Minibinder mutants against a bacterial HEPN domain protein

Target sequence: MQMHDAWLKKAHSDLLIAKKLFDLNELDLFDGAAYHTQQCAEKAFKSYLAYKKQNIEKTHNLVLLVKLCSQYDAEFESLLNISAILNPYSIKFRYPDDVMVPEKSDLKEAIDSAEVIFKFIKKKISEFNTGQGSIFRKL

Starting binder, 90 residues: MDRRILKAAIKLVEGMIATDNIEERWNYMIRLIFLAGRLKRRYEAKGKTTLIESNTFYIFNQMYKGVSDKKIKEMLRDLKKLIEKELRKA

Predicted structure:
Amino acid sequence: MQMHDAWLKKAHSDLLIAKKLFDLNELDLFDGAAYHTQQCAEKAFKSYLAYKKQNIEKTHNLVLLVKLCSQYDAEFESLLNISAILNPYSIKFRYPDDVMVPEKSDLKEAIDSAEVIFKFIKKKISEFNTGQGSIFRKL
Amino acid sequence: MDRRILKAAIKLVEGMIATDNIEERWNYMIRLIFLAGRLKRRYEAKGKTTLIESNTFYIFNQMYKGVSDKKIKEMLRDLKKLIEKELRKA
């Protein structure tokens, strides 16, 4: 299995975990579900960077990952705002009574955002794998 | 609940204005985006709208583009006034 496929498979697993935890609708699980939405996006961006044969920076900062990916494809900037929405969920400073604890609507938005990012990146990688020479391969 | 969110948002904006540390300002902005999104959804549930989220994302995008700290702080002062107006209503 190529490195980018391994990252993308783990990103998909994180998305599925977040969706399952959301469906249980248990408040005690929302922090975990939110974490997995951020992990899905992080691993999806890292899958793209691995696909481009780049060194993968050890970072949880999704805004930085958008910037790195956009150097190869400017369409990645369309993911900027939803990546910023997911960034807080990598933070270790969550407190039980902090206003940063996710509510159901926060988690729904997070899952939708992670899915958009995942599908966008999966499509970008598969377009490069076609024999058609997609215009999205502007290297 | 809206009062707690609005107060927390004001503290984040104040921190962004006060700091000269770019990494700290980015960390405050990330948290502000979270609270602004929650406020938007809570307002919409009540049939109301607010410009807090749209202004927050505008400033975030200006920060991403590398707009000067002086201009960013001016925009943050305006955003603070907007949030304070909503707090007085809550």

The site on this HEPN domain protein has a largely nonpolar helical face (Val63, Leu80, Ala84, Ile85, Pro88, Tyr89), a loop carrying Val99 and Met100, and an acidic edge (Glu103, Asp106, Glu109). The binder's second helix spans all three, its third helix lies on the nonpolar face, and its first reaches the loop. Nothing here comes from an experiment: structures and binding effects alike are computed.

Each mutant is made from, and compared with, the parent, the best binder up to that point. Target residues are marked as such below; all others belong to the binder.

The first mutant has tryptophan in place of Arg31, leucine in place of Arg41 and methionine in place of Phe60. Predicted binding is reduced. Trp31 covers more of the target, but Leu41 gives up salt bridges to target Asp106 and Glu109, and Met60 loses target Val63 and Ala84. The losses may outweigh the added packing, though the three effects cannot be separated.

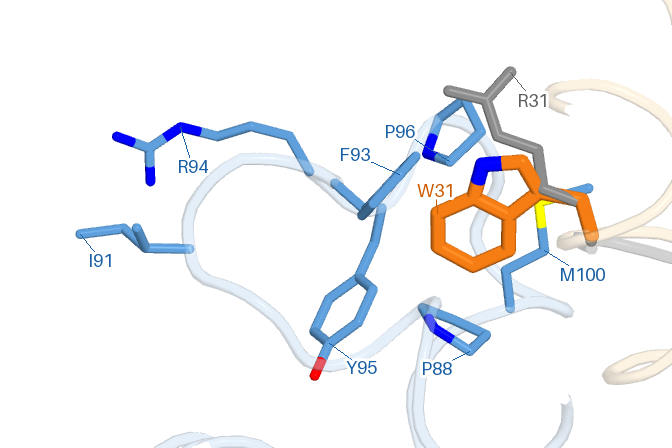
Tryptophan in place of Arg31 near target Pro88, Tyr95 and Met100, with the old side chain gray, the new one orange and target residues blue. Dashes in these pictures mark polar contacts in a single prediction; only those that persist from model to model count as bonds in the text.

Serine in place of Ala8 leaves predicted binding essentially unchanged. Either small side chain on the first helix only grazes target Val99, and the starting design remains the parent.

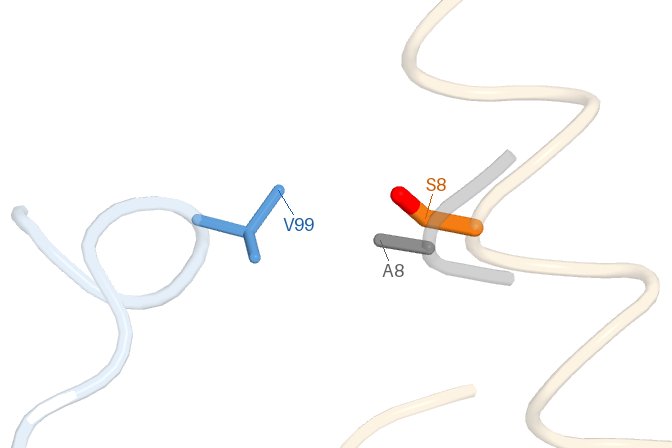
Serine in place of Ala8, beside target Val99.

Glutamine in place of both Leu35 and Arg38, with tyrosine in place of Phe57, is predicted to destabilize the complex severely. Gln35 scarcely reaches target Val99 and Met100, where leucine rests, and Tyr57 loses target Ile85. Gln38 hydrogen bonds to target Asp106 and the Val101 backbone but, being neutral, cannot replace arginine's salt bridges to target Glu103 and Asp106. Lost packing and lost charge pairing could both contribute.

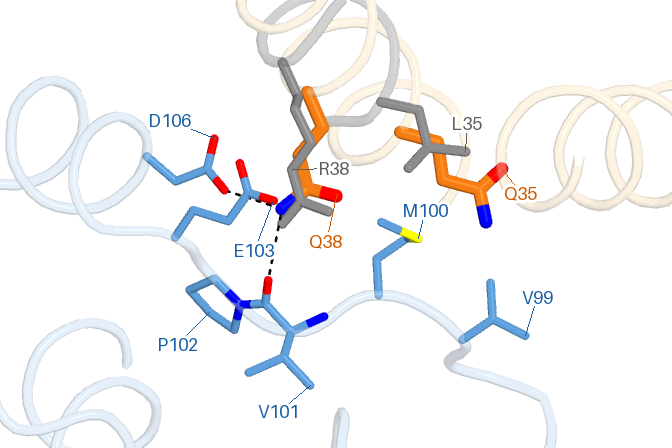
Glutamines in place of Arg38 and Leu35, near target Val99, Met100, Glu103 and Asp106.

Phenylalanine in place of Ile30 is expected to enhance affinity. From the second helix, isoleucine touches target Asn87 and Pro88; the ring keeps these and extends to target Val63, Ala84 and Phe93, probably filling spare room on the nonpolar face. Tyr64 also gains a hydrogen bond to target Glu77. This mutant becomes the parent.

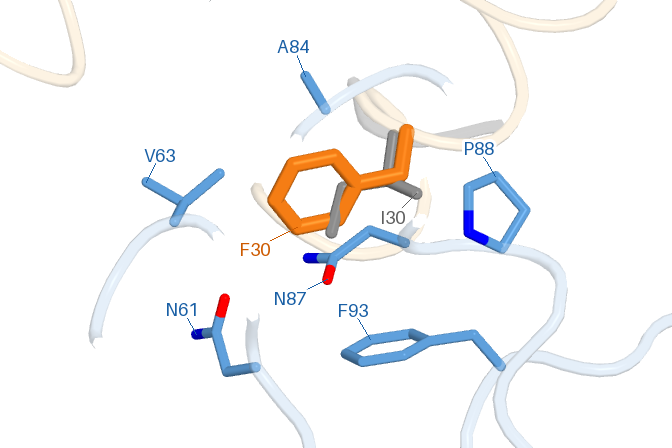
Phenylalanine in place of Ile30, among target Val63, Ala84, Asn87, Pro88 and Phe93.

With arginine in place of Asn61, predicted binding stays about the same. Both side chains hydrogen bond from the third helix to target Asn81, so the extra length and charge seem to add little. Asn61 is kept.

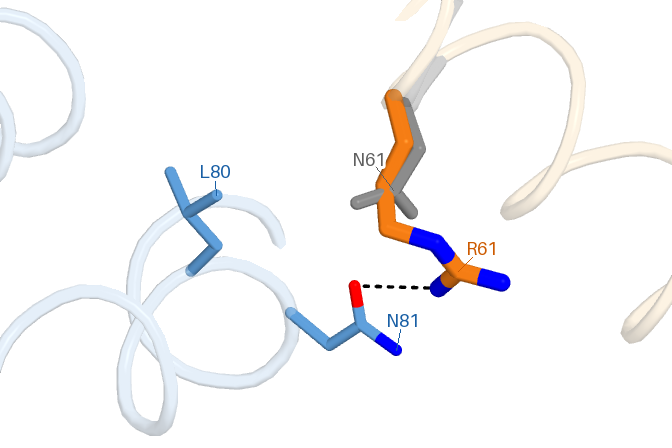
Arginine in place of Asn61, next to target Leu80 and Asn81.

Phenylalanine in place of Arg31 has little effect on predicted binding. The ring retains target Tyr95 and Met100 and adds target Pro88, Ile91 and Phe93, but sacrifices the parent's salt bridge to target Asp97. Asn27 and Phe30 also lose touch with target Phe93. The trade appears even, and the parent stands.

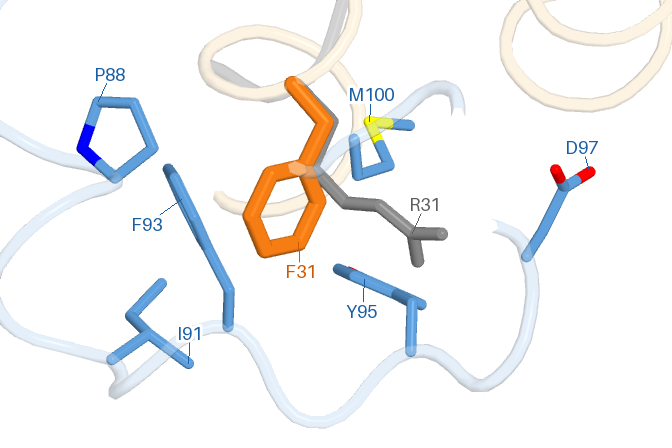
Phenylalanine in place of Arg31, with target Pro88, Phe93, Asp97 and Met100.

The next mutant carries tryptophan in place of Phe57, isoleucine in place of Phe60 and aspartate in place of Tyr64. Predicted binding is greatly reduced. In the parent, these third-helix rings cover target Val63, Leu80, Ala84, Ile85 and their neighbors. The mutant cannot be placed reliably on the target, so its contacts are unknown. Disrupted packing and a negative charge near target Glu77 are possible causes.

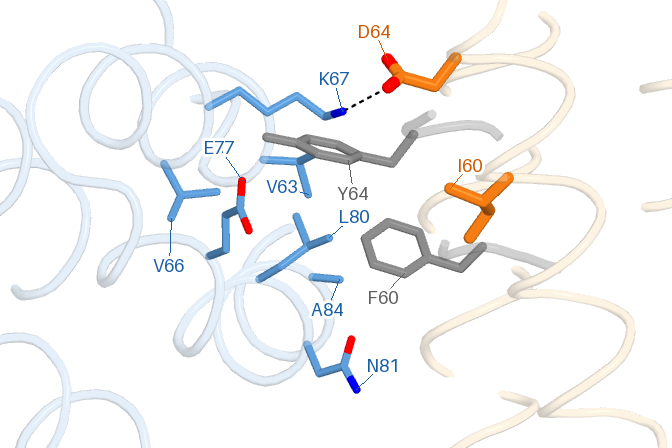
Aspartate in place of Tyr64 and isoleucine in place of Phe60, with target Val63, Lys67, Glu77 and Leu80.

Serine in place of Ala8, phenylalanine in place of Arg31 and arginine in place of Gly37 are together predicted to stabilize the complex. Phe31 trades the salt bridge to target Asp97 for packing against target Pro88 and Phe93, while Ser8 now hydrogen bonds to that aspartate. Where glycine has no lasting contact, Arg37 lies against target Ile85 and pairs with target Glu109. The first two mutations are each neutral on earlier parents, which points to Arg37 or to cooperation, but Arg37 is never tested alone. All three pass into the new parent.

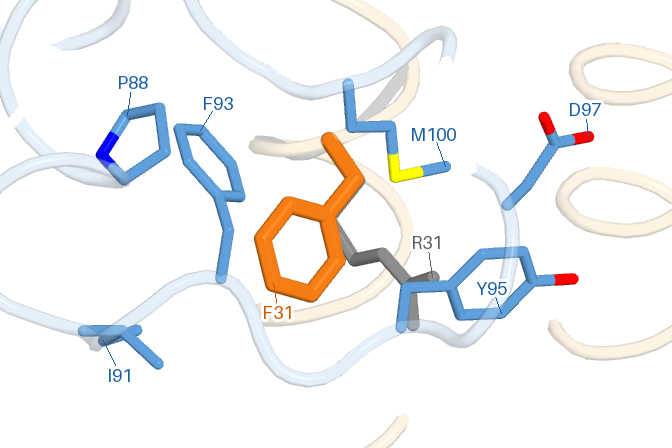
Phenylalanine in place of Arg31, near target Pro88, Phe93, Asp97 and Met100.

Predicted binding is about unchanged by tyrosine in place of Phe30. The ring keeps the same partners, and its hydroxyl adds a hydrogen bond to target Asn87, which may only repay the cost of shedding water. Phe30 stays.

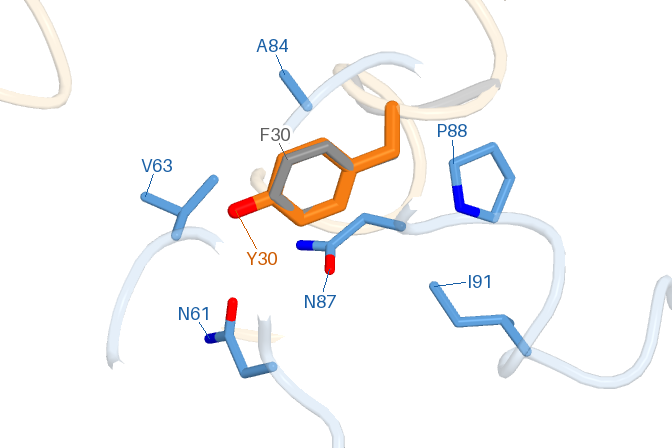
Tyrosine in place of Phe30, among target Val63, Ala84, Asn87 and Pro88.

A mutant with tryptophan in place of both Ile33 and Phe60, plus tyrosine in place of Arg41, is expected to reduce affinity sharply. Trp33 touches target Ala84 and Ile85 just as isoleucine does, Trp60 loses target Val63, and Tyr41 exchanges salt bridges for a hydrogen bond to target Glu109. Arg37, Arg38 and Phe57 also lose contacts, suggesting that the bulky rings disturb the wider fit.

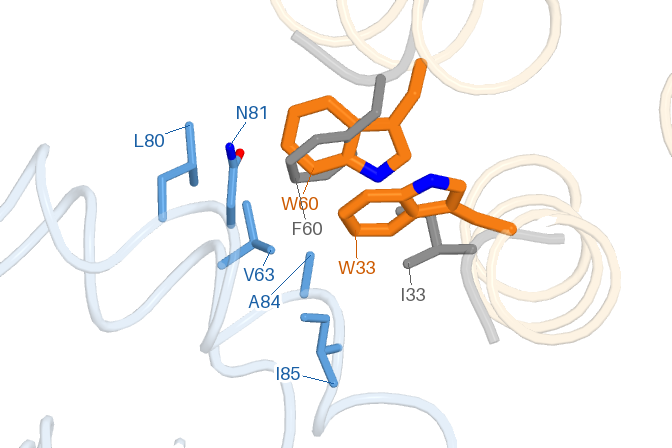
Tryptophans in place of Phe60 and Ile33, against target Val63, Leu80, Ala84 and Ile85.

With only tyrosine in place of Arg41, predicted binding is reduced. Tyrosine touches and hydrogen bonds to target Glu109, but the salt bridges to target Asp106 and Glu109 and the hydrogen bond to target Ser105 disappear. The acidic edge seems to prefer a positive charge here. The drop is smaller than in the preceding mutant, implying that one or both tryptophans carry a further cost.

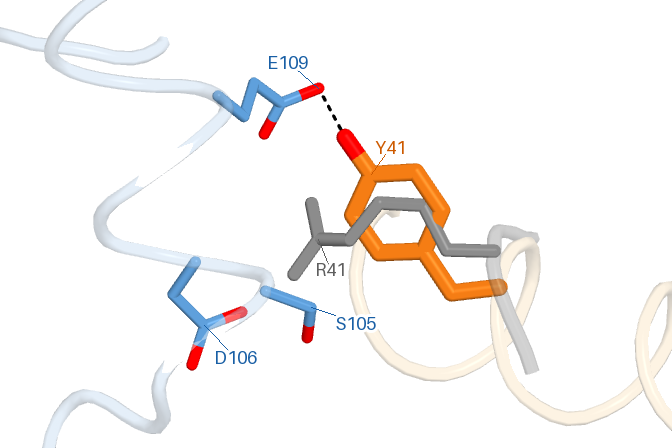
Tyrosine in place of Arg41, facing target Ser105, Asp106 and Glu109.

Alanine in place of Lys11 makes no real difference to predicted binding. Neither residue holds a persistent contact with the target from this first-helix position, and the parent keeps its lysine.

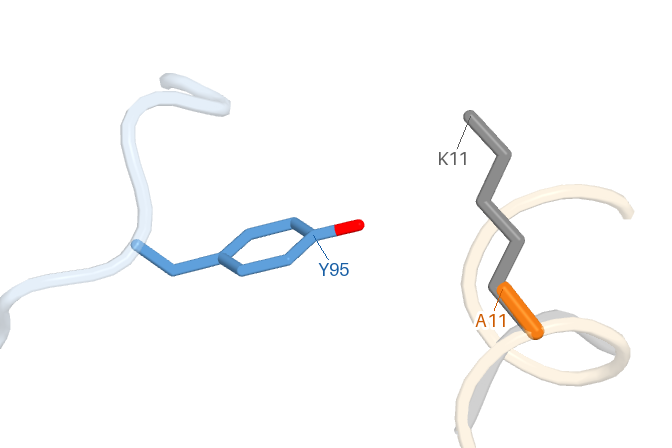
Alanine in place of Lys11, with target Tyr95.

Proline in place of Leu35 is predicted to destabilize the complex. Leucine rests on target Met100, which proline only brushes. Leu12 loses that methionine too, and Phe30 loses target Pro88. Proline lacks the backbone hydrogen that a helix uses for hydrogen bonding, so distortion of the second helix could explain these scattered losses.

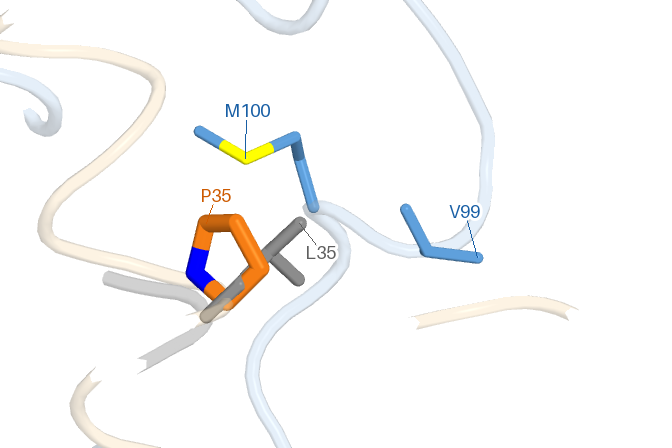
Proline in place of Leu35, beside target Val99 and Met100.

Leucine in place of Phe31 leaves expected affinity much as it is. The smaller side chain gives up target Pro88 but still meets target Phe93 and Met100, so a ring appears unnecessary here. The mutation is not carried forward.

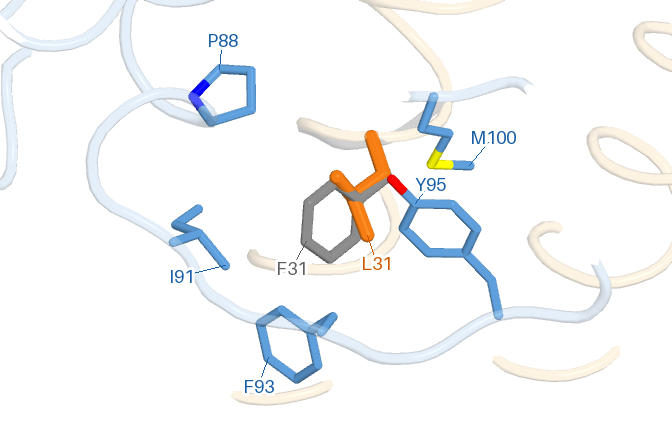
Leucine in place of Phe31, near target Pro88, Phe93 and Met100.

With tyrosine in place of Arg38, predicted binding is greatly reduced. Arginine hydrogen bonds to the backbone of target Val99 and Val101 and forms salt bridges with target Glu103 and Asp106. Tyrosine reaches only target Glu103, through packing and a hydrogen bond, while Leu12, Ile33 and Arg37 also shed contacts. Arginine's charged tip, with its several donors, probably ties the loop and acidic edge together as a neutral side chain cannot.

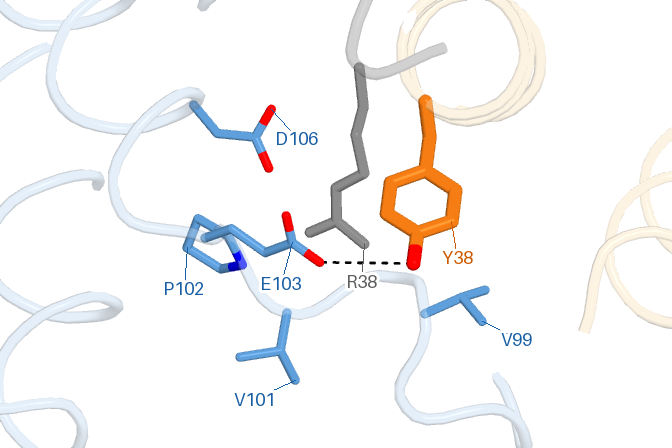
Tyrosine in place of Arg38, with target Val99, Val101, Glu103 and Asp106.

Leucine in place of Phe34 is predicted to leave the complex about as stable. It keeps target Tyr89, loses target Met100 and Asp106, and picks up target Pro88, while Arg42 gains a salt bridge to target Glu103. These shifts seem to balance, and Phe34 is retained.

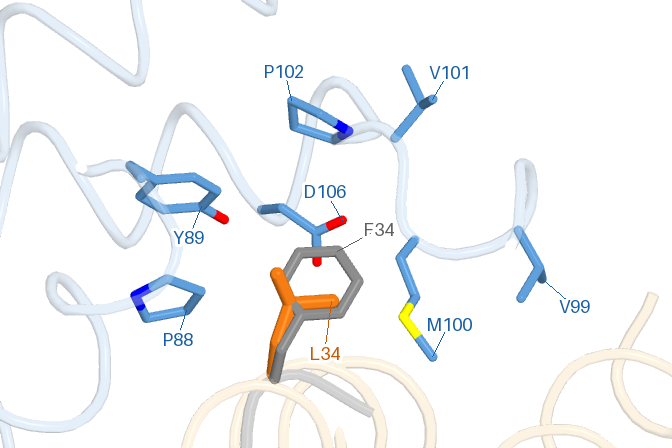
Leucine in place of Phe34, among target Pro88, Tyr89, Met100 and Asp106.

Glutamine in place of both Arg4 and Asn61, with phenylalanine in place of Arg41, is expected to reduce affinity. Gln4 nearly loses contact with target Val99, while Gln61 preserves the hydrogen bond to target Asn81. Phe41 lies against target Ser105 and Glu109 without arginine's polar bonds. That loss fits the other replacements of Arg41, although it is not isolated here.

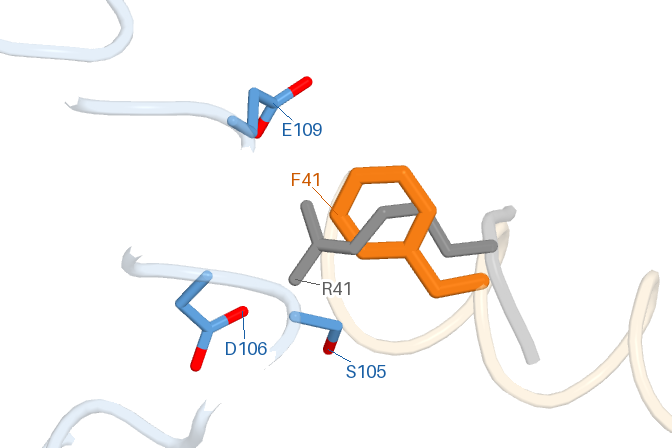
Phenylalanine in place of Arg41, facing target Ser105, Asp106 and Glu109.

Another mutant combines asparagine in place of Ser8, methionine in place of Ile33 and glutamate in place of Phe60. Predicted binding is sharply reduced. Asn8 adds contacts with target Tyr95 and Val99, but Met33 loses target Ile85, and Glu60 loses target Val63 and Ala84. A charge against the nonpolar face is a plausible cost, though no single mutation can be blamed.

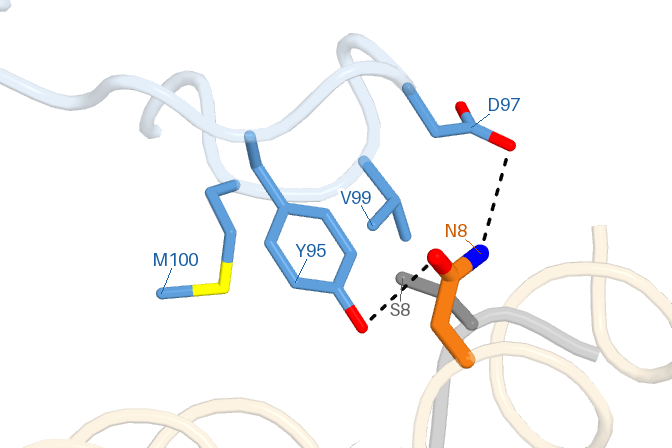
Asparagine in place of Ser8, near target Tyr95, Asp97 and Val99.

The best design overall has serine in place of Ala8, phenylalanine in place of both Ile30 and Arg31, and arginine in place of Gly37. Its predicted binding is greatly improved over the start, and its interface is modelled with confidence.

Final binder: MDRRILKSAIKLVEGMIATDNIEERWNYMFFLIFLARRLKRRYEAKGKTTLIESNTFYIFNQMYKGVSDKKIKEMLRDLKKLIEKELRKA

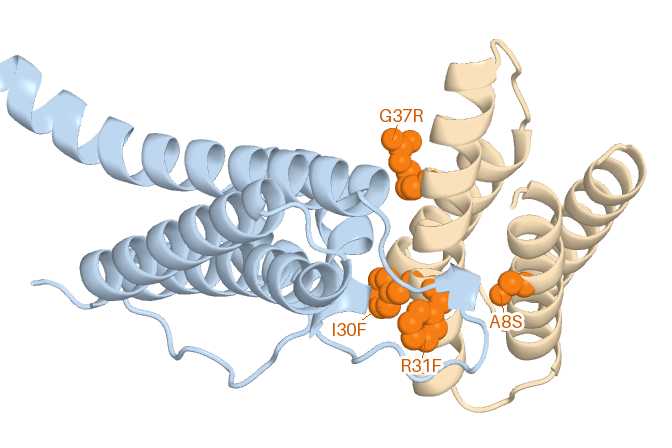
The final complex, with the target pale blue, the binder pale orange and side chains that differ from the start as orange spheres.

The predictions favor a binder that brings positive charge to the target's acidic edge and well-fitted nonpolar side chains to its helical face. Arg38 and Arg41 have the clearest support at target Glu103, Asp106 and Glu109, and Arg37 probably helps. Position 30 does better with an aromatic ring, phenylalanine or tyrosine, over target Val63, Ala84 and Pro88. Positions 31 and 34 each accept phenylalanine or leucine, and positions 11 and 61 tolerate the single changes tried.

The predictions also favor keeping Leu35 against target Met100, and Ile33, Phe57, Phe60 and Tyr64 on the helical face, though evidence for those four comes only from combined mutations. They argue against neutral residues at 38 or 41, proline within the second helix and, less certainly, acidic or oversized side chains against the nonpolar face.